# Nanobody edits against a YCII-related protein

A lysine on one helix of the target, a YCII-related protein from the PX clade, sits at the centre of this site, with the starting nanobody's framework, CDR1 and CDR3 all meeting around it.

Target sequence (possibly one domain of the protein): MSEEKHLYAIHCLDDQSCGKADGEPRGGSAKRMGNYPAHKEYQAATANPEDPRFINKVSAGPLVDEVDDYMIGSFFLVAATREEAQKFVDNDPFKKEGVWSTISLERYVSVVGVKPHSGNL

Starting nanobody: QVQLQESGGGLVQAGGSLRLSCAASGRISSILEMGWYRQAPGKERELVATIFDDGLPMYADSVRGRFTIARDNAKNTVYLQMNSLNPEDTAVYYCNALIEDSDTGKQYIYWGQGTQVTVSS

The predicted pose of the binder on its target:
């Protein structure tokens, strides 16, 4: 396991097994909506450097359907060790309660745009 | 310190409309999200609708198509337009905000005191 900090891209897709009603925009799955309060508290806690679960989030937010603003997942770009990034996503209520059906974690190298800063690690 | 102040609750007959408002005041750096939760007697508090700073909304299935959330970022205010109200919408409605301190990156969740909405048959 690497002890070095890198950028990790965490790409999470929601369980879409039921889909959405034809022609009706939705804000997200029922499972996402029901678990969102816990997810929001977790995300706020992990943004706090004094919290033992802290992780440096360079960017974070929902992924949406291109047609109708329906939330289909979550994306995080974190500056961390791989173990820290994996633990971060594994402890999210959205993973624990099965809101996300697909999760990938990949090391990201910023060629253009956002780069890691020493003060951000 | 941040305070959230709700207004616009009251008594309305089934089929009627109400508009809730919530203004945030105090030391405000960046409001990432504002929204509405509700709690009916004997039930748990549940998310009704929320909106990010870019205007992306999320709605509970039970209110979709009847309620509209909107945000005025210049006034740090969120609105909930509630149409086609039914007795099952009777609850205390709570404003909620996720606020980031731009200096530290810490995120805080604030709650309002609540406003009663009562829908008579």
């Amino acid at each position: 396991m690497s002890e070095e900090k890198h950028l990790y891209a965490i790409h999470c897709l929601d369980d879409q097994s039921c889909g959405k009603a034809d022609g009706e925009p939705r804000g997200g799955s029922a499972k996402r909506m029901g678990n969102y309060p816990a997810h929001k508290e977790y995300q706020a806690a992990t943004a706090n450097p004094e919290d033992p679960r802290f992780i440096n989030k360079v960017s974070a937010g929902p992924l949406v359907d291109e047609v109708d603003d329906y939330m289909i997942g979550s994306f995080f770009l974190v500056a961390a060790t791989r173990e820290e990034a994996q633990k971060f996503v594994d402890n999210d209520p959205f993973k624990k309660e099965g809101v996300w059906s697909t999760i990938s974690l990949e090391r990201y190298v910023s060629v253009v745009g956002v780069k890691p800063h020493s003060g951000n690690l | 310190q941040v305070q959230l102040q709700e207004s616009g609750g009251g008594l309305v007959q089934a089929g009627g409309s109400l508009r809730l408002s919530c203004a945030a005041s105090g030391r405000i750096s960046s409001i990432l999200e504002m929204g509405w939760y509700r709690q009916a007697p004997g039930k748990e508090r549940e998310l009704v609708a929320t909106i990010f700073d870019d205007g992306l909304p999320m709605y509970a299935d039970s209110v979709r198509g009847r309620f509209t959330i909107a945000r005025d970022n210049a006034k740090n205010t969120v609105y909930l337009q509630m149409n086609s109200l039914n007795p099952e919408d009777t609850a205390v409605y709570y404003c909620n905000a996720l606020i980031e301190d731009s200096d530290t990156g810490k995120q805080y969740i604030y709650w309002g005191q609540g406003t009663q909405v009562t829908v008579s048959s």

Both chains are numbered sequentially, without an antibody numbering scheme. The lysine is target Lys40, and its helix also presents Tyr36, Pro37, Glu41, Ala44 and Ala47. Nearby on the target are Met33, a strand carrying Val64, and loops bearing Arg26, Pro49 and Met71.

Every structure and outcome here comes from computational prediction, with no laboratory measurement behind it. Each design edits the best nanobody so far, called the parent, and is compared with it.

## 1. Leu98 to Ile

Leu98, in the binder's CDR3, rests against target Lys40 and becomes isoleucine. Predicted binding is sharply reduced, and the starting design remains the parent. The model cannot place the variant reliably, so there are no contacts to read. Moving the branch closer to the backbone may spoil the fit against the lysine's hydrocarbon stem.

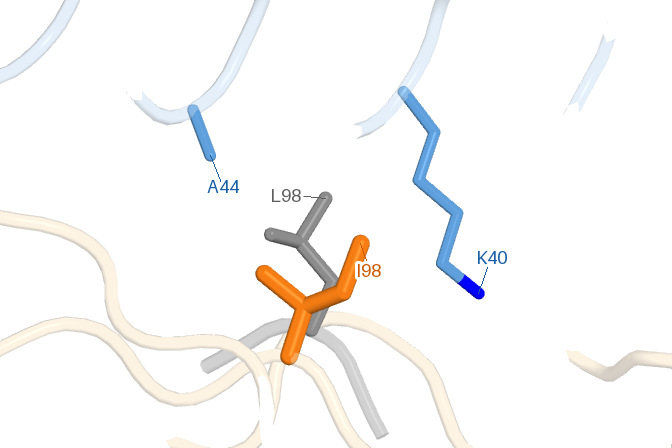
Leu98 to Ile beside target Lys40 and Ala44, with the old side chain gray, the new one orange and target residues blue. In every panel, a dashed line is a polar contact in that particular model; some don't hold up in repeat predictions, and the text doesn't count them.

## 2. Pro57 to Lys

Pro57 in CDR2, which only grazes target Gly27 and Met71, becomes lysine. This improves predicted binding, and the design becomes the parent. Lys57 is just as peripheral, and binder Phe52 loses its contact with target Pro62. The contacts do not explain the gain, though removing proline may let the backbone settle more comfortably.

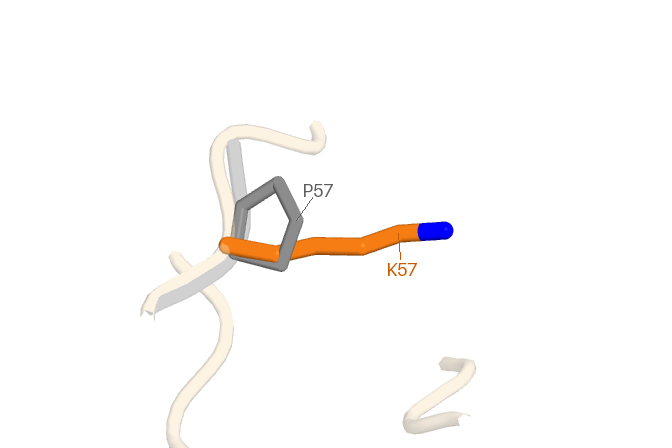
Pro57 to Lys, with no target residue near enough to be drawn.

## 3. Tyr59 to Thr, Gly105 to Arg and Lys106 to Ile

Tyr59 in CDR2 brushes target Met33, and Gly105 in CDR3 brushes Ala47. Binder Lys106 lies against target Asn48 and forms a salt bridge with Glu50. With all three replaced, predicted binding is improved, and the edits carry forward.

Thr59 lightly touches target Arg26 and Met33, while Arg105 stays marginal. Ile106 gives up the salt bridge and lies against Asn48 and Pro49. Nonpolar contact with a proline ring could offset an exposed ion pair, but this design cannot apportion the credit.

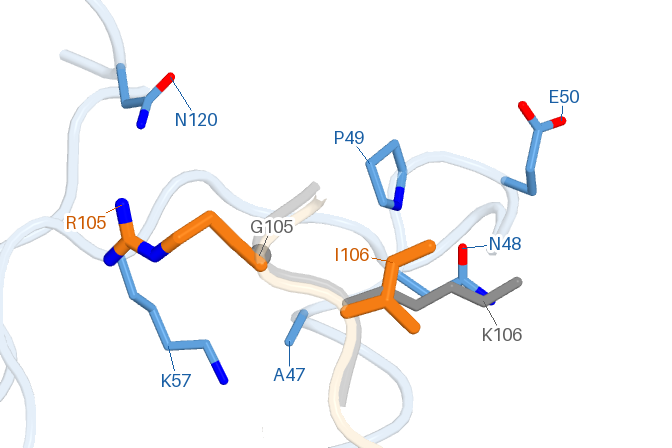
Lys106 to Ile and Gly105 to Arg, with the target's Ala47, Asn48, Pro49, Glu50, Lys57 and Asn120.

## 4. Leu56 to Asn

Leu56 in CDR2 covers target Val64, Asp69 and Met71, and is changed to asparagine. Predicted binding is reduced, so the parent stays. Asn56 makes a hydrogen bond to the backbone of Asp69 but gives up the packing. That bond is probably poor compensation for uncovering a largely nonpolar patch.

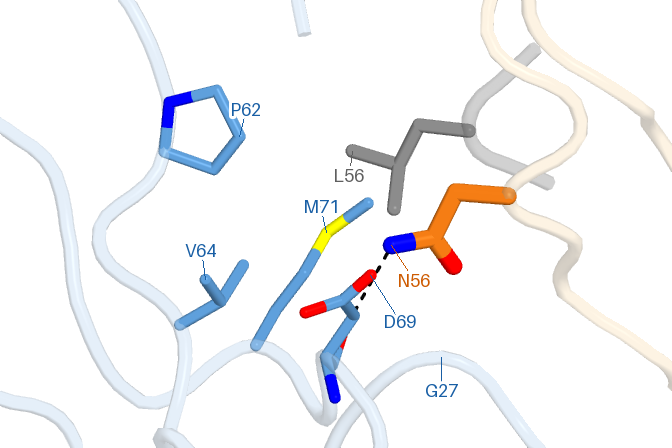
Leu56 to Asn among target Gly27, Pro62, Val64, Asp69 and Met71.

## 5. Asn96 to Gly

Asn96, at the base of CDR3, hydrogen-bonds to target Lys40. Replacing it with glycine greatly reduces predicted binding, and the edit is dropped. Gly96 has no lasting contact with the target, and binder Phe52 comes away from target Tyr36. The lysine loses a polar partner, and glycine may also loosen the loop.

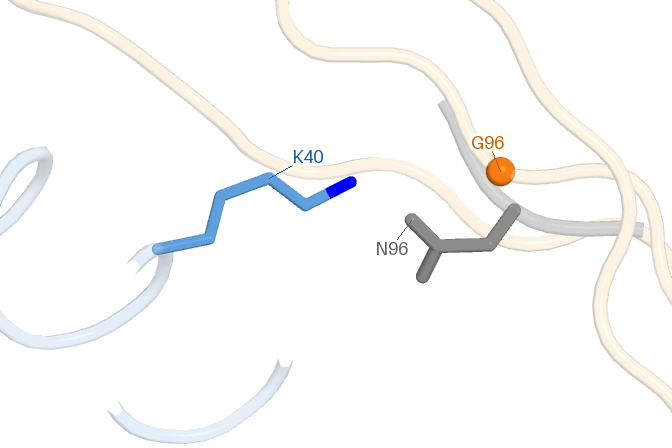
Asn96 to Gly next to target Lys40.

## 6. Glu33 to Lys, Thr59 to Arg and Leu98 to Val

Glu33 in CDR1 lies against target Tyr36 and Lys40, with a hydrogen bond to the first and a salt bridge to the second. Binder Thr59 skims target Arg26 and Met33, and Leu98 leans on Lys40. Together the edits leave predicted binding much reduced, and none is kept.

No dependable arrangement of the complex emerges. Lys33 and Arg59 would each bring positive charge near a positive target residue, and valine shortens position 98. Any of these could contribute.

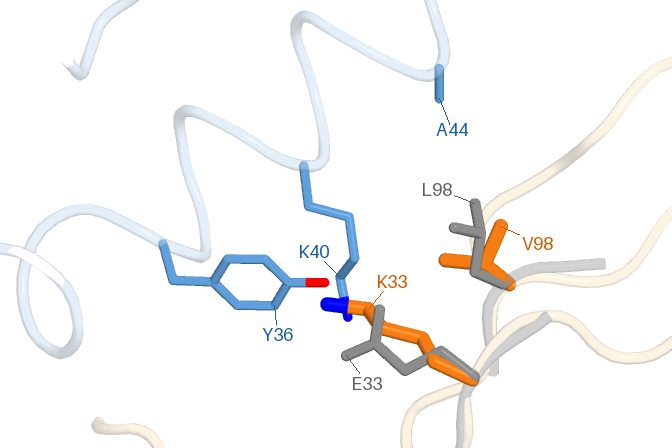
Glu33 to Lys and Leu98 to Val, laid onto the parent's pose beside target Tyr36, Lys40 and Ala44.

## 7. Ile109 to Leu

Ile109 in CDR3 spans target Lys40, Glu41 and Ala44, and becomes its isomer leucine. The parent is retained, because predicted binding is heavily reduced. Leu109 reaches the same residues, but binder Leu98 loses target Lys40 and binder Phe52 loses target Tyr36. The different branching seems to shift how the nanobody sits on the helix.

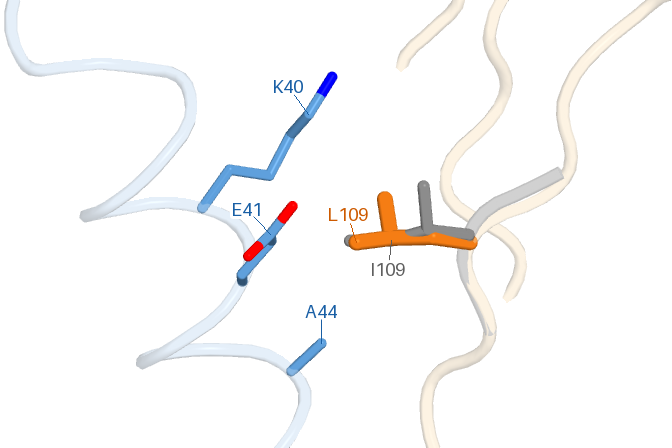
Ile109 to Leu against target Lys40, Glu41 and Ala44.

## 8. Thr50 to Arg

Thr50 in CDR2, at the fringe of target Tyr36, becomes arginine. Predicted binding is reduced by a wide margin, and threonine stays. Arg50 does lie against Tyr36, but binder Phe52 no longer does, and binder Tyr37 and Asn96 lose their hydrogen bonds to target Lys40. A long, positive side chain probably crowds this region and disfavors the nearby lysine.

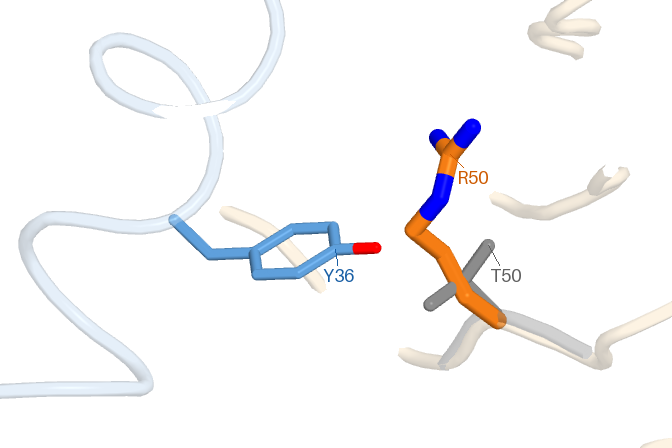
Thr50 to Arg beside target Tyr36.

## 9. Gln107 to Leu

Gln107 in CDR3 lies over target Ala44 and Ala47. With leucine in its place, predicted binding is improved, giving a new parent. Leu107 covers the same alanines, whose methyl groups likely suit a hydrocarbon side chain better than an amide. Elsewhere, binder Met58 gains contact with target Arg32, while binder Ile106 leaves target Asn48.

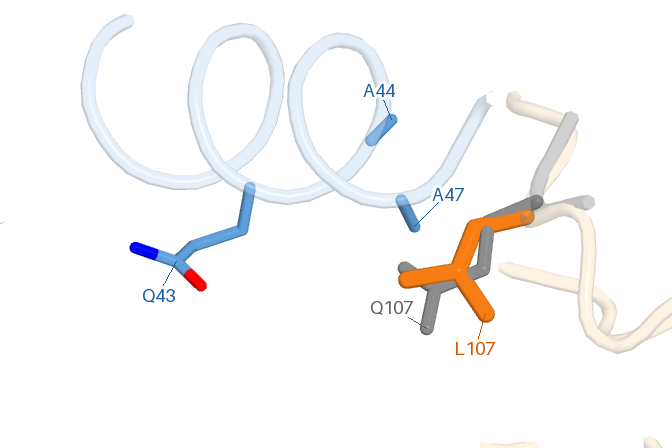
Gln107 to Leu over target Gln43, Ala44 and Ala47.

## 10. Arg105 to Lys, Leu107 to Thr and Ile109 to Leu

In CDR3, Arg105 grazes target Ala47, Leu107 covers Ala44 and Ala47, and Ile109 meets Lys40, Glu41 and Ala44. The combination strongly reduces predicted binding and is set aside.

Lys105 makes no consistent contact, Thr107 hardly reaches Ala47, and Leu109 keeps its partners. Binder Thr50 gains target Tyr36, and binder Trp111 hydrogen-bonds to target Glu41. However, binder Tyr37 and Leu98 lose target Lys40, and Phe52 loses Tyr36. Leu109 is costly alone in design 7, so the share of the other edits is uncertain.

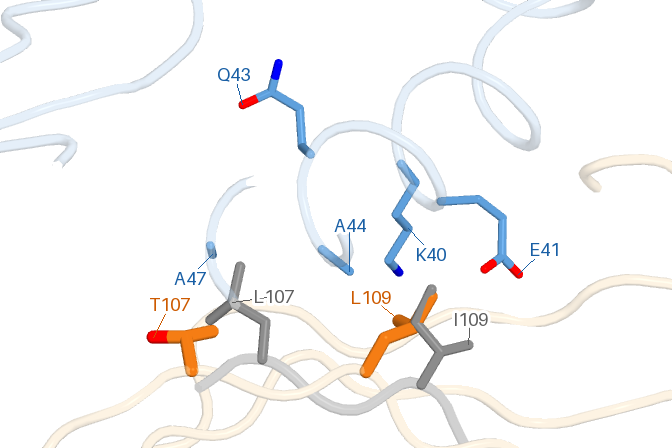
Ile109 to Leu and Leu107 to Thr along target Lys40, Glu41, Gln43, Ala44 and Ala47.

## 11. Phe52 to Trp

Phe52 in CDR2 sits against target Tyr36 and Met71, and is enlarged to tryptophan. Predicted binding is essentially unchanged, and the parent keeps phenylalanine. Trp52 touches the same residues, suggesting that there is room for the larger ring but little further surface for it to use.

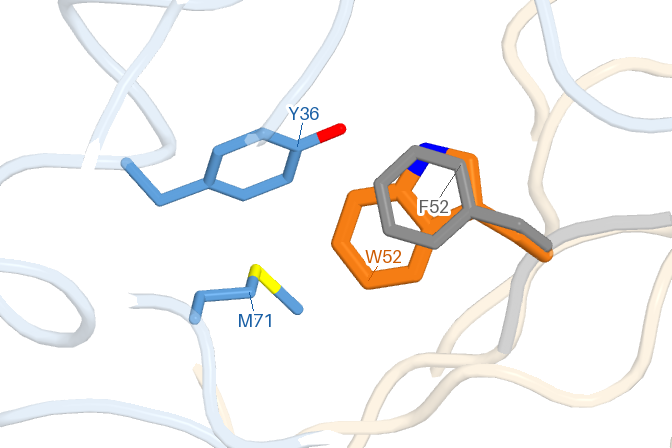
Phe52 to Trp with target Tyr36 and Met71.

## 12. Leu98 to Val, Arg105 to Ile and Ile109 to Leu

Binder Leu98 and Ile109 both press on target Lys40, with Ile109 also reaching Glu41 and Ala44, while binder Arg105 skims Ala47. After these edits predicted binding is markedly reduced, and the parent stands.

Val98 scarcely reaches the lysine, Ile105 has no stable contact, and Leu109 loses Ala44. Binder Leu107 also leaves Ala44, and framework Leu47 leaves target Tyr36. Packing appears to loosen along the helix, though the edits cannot be separated.

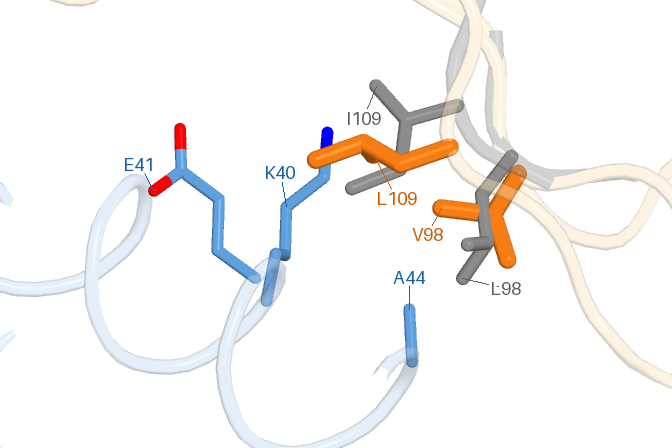
Ile109 to Leu and Leu98 to Val near target Lys40, Glu41 and Ala44.

## 13. Thr59 to Tyr

In the current parent, Thr59 of CDR2 forms a backbone-to-backbone hydrogen bond with target Arg26. Restoring the original tyrosine reduces predicted binding, so threonine is retained. Tyr59 only brushes target Arg26, Gly27 and Met33. The backbone bond is gone, as is binder Met58's contact with target Arg32. The smaller side chain probably lets the backbones approach, which suggests that it contributes to the gain in design 3.

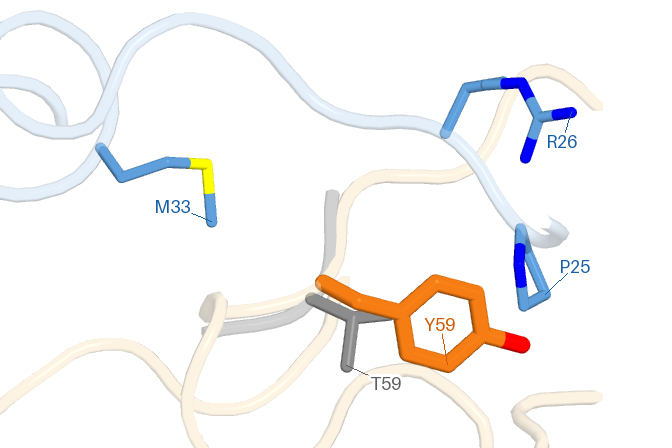
Thr59 to Tyr near target Pro25, Arg26 and Met33.

## 14. Leu107 to Ile

Leu107, the CDR3 residue over target Ala44 and Ala47, becomes isoleucine. Predicted binding is reduced, and leucine stays. Ile107 still covers the alanines, but binder Leu47 loses target Tyr36 and binder Met58 loses target Arg32. Nonpolar character alone seems insufficient, since branching near the backbone may tilt the wider interface.

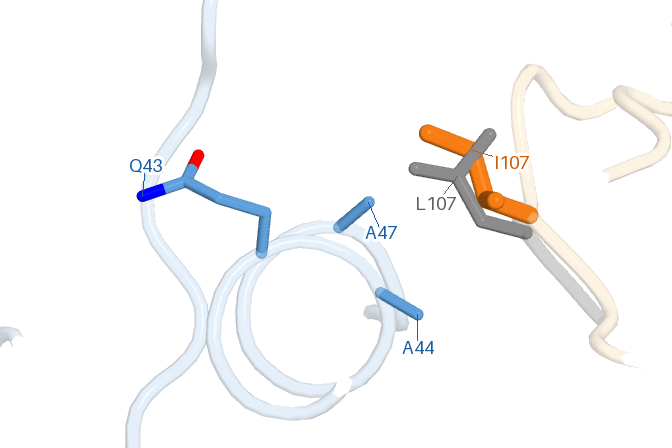
Leu107 to Ile over target Gln43, Ala44 and Ala47.

## 15. Leu56 to Phe, Asn96 to Gln and Leu107 to Gly

Binder Leu56 covers target Val64, Asp69 and Met71, Asn96 hydrogen-bonds to target Lys40, and Leu107 lies on target Ala44 and Ala47. Changing all three leaves predicted binding severely reduced, and nothing carries forward.

Phe56 and Gln96 preserve the old contacts, whereas Gly107 only just touches Ala44. Binder Phe52 loses target Tyr36, Met58 loses Arg32, and Thr59 loses its backbone bond to Arg26. Uncovering the alanines is a plausible cause, but the two larger side chains may also displace the binder.

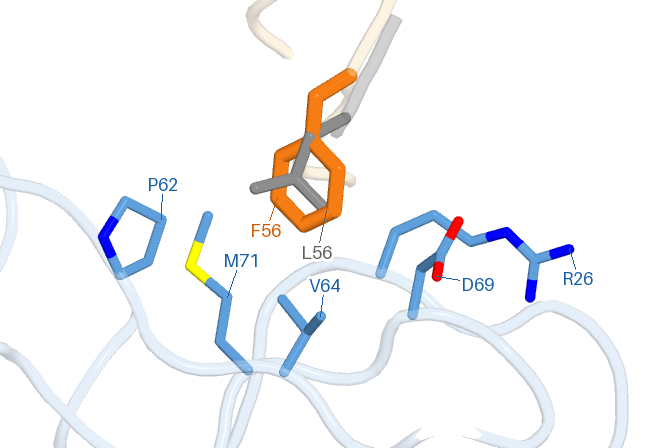
Leu56 to Phe among target Arg26, Pro62, Val64, Asp69 and Met71.

## 16. Lys57 to Val, Leu98 to Ser and Ile109 to Val

Lys57 in CDR2 grazes target Arg26, Gly27 and Met71. In CDR3, Leu98 and Ile109 flank target Lys40, and Ile109 extends to Glu41 and Ala44. These edits greatly reduce predicted binding and are discarded.

Val57 remains peripheral, Ser98 hardly meets the lysine, and Val109 loses Glu41. Binder Tyr37's hydrogen bond to Lys40 disappears, along with Phe52's contact with target Tyr36 and Met58's with Arg32. The smaller CDR3 side chains probably leave Lys40 poorly enclosed, although no edit is isolated.

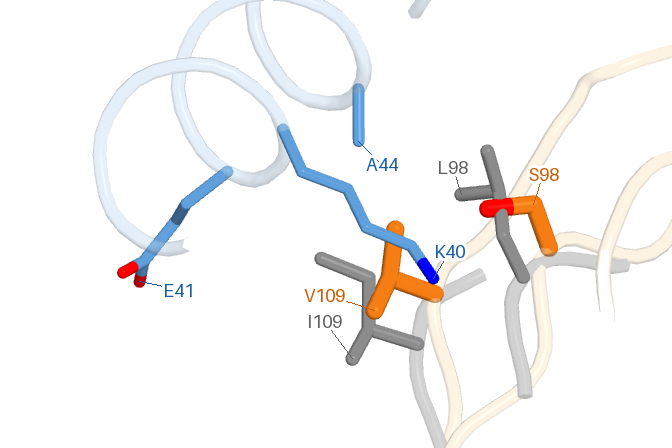
Ile109 to Val and Leu98 to Ser beside target Lys40, Glu41 and Ala44.

## The resulting nanobody

Design 9 is the best overall, combining Pro57 to Lys, Tyr59 to Thr, Gly105 to Arg, Lys106 to Ile and Gln107 to Leu. Its predicted binding is greatly improved over the start, and its interface is modelled with confidence.

Final sequence: QVQLQESGGGLVQAGGSLRLSCAASGRISSILEMGWYRQAPGKERELVATIFDDGLKMTADSVRGRFTIARDNAKNTVYLQMNSLNPEDTAVYYCNALIEDSDTRILYIYWGQGTQVTVSS

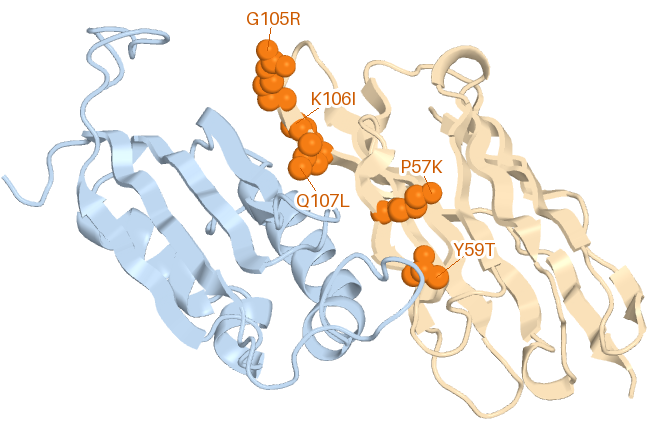
The whole final complex, with the target pale blue, the binder pale orange and side chains that differ from the start as orange spheres.

## What this target wants from a binder

The predictions favor enclosing target Lys40 with both polar and nonpolar groups. Binder Glu33 supplies a salt bridge, Tyr37 and Asn96 supply hydrogen bonds, and Leu98 and Ile109 pack alongside. Further along the helix, leucine at binder position 107 is the preferred cover for target Ala44 and Ala47, with Ile106 resting on target Pro49.

Around target Tyr36, Met33 and Met71, the favored surface is nonpolar: binder Leu47, Met58 and an aromatic ring at 52, either phenylalanine or tryptophan. Binder Leu56 extends it to target Val64. Threonine at 59 is favored over tyrosine, apparently allowing a backbone bond to target Arg26, which also pairs with framework Asp61. Lysine is preferred to proline at 57, for reasons the contacts leave open.

The predictions argue against arginine at binder position 50, asparagine at 56, glycine at 96 and, less directly, positive charge at 33. They also disfavor exchanging leucine and isoleucine at 98, 107 or 109, where side-chain shape appears to matter even when the chemistry is the same.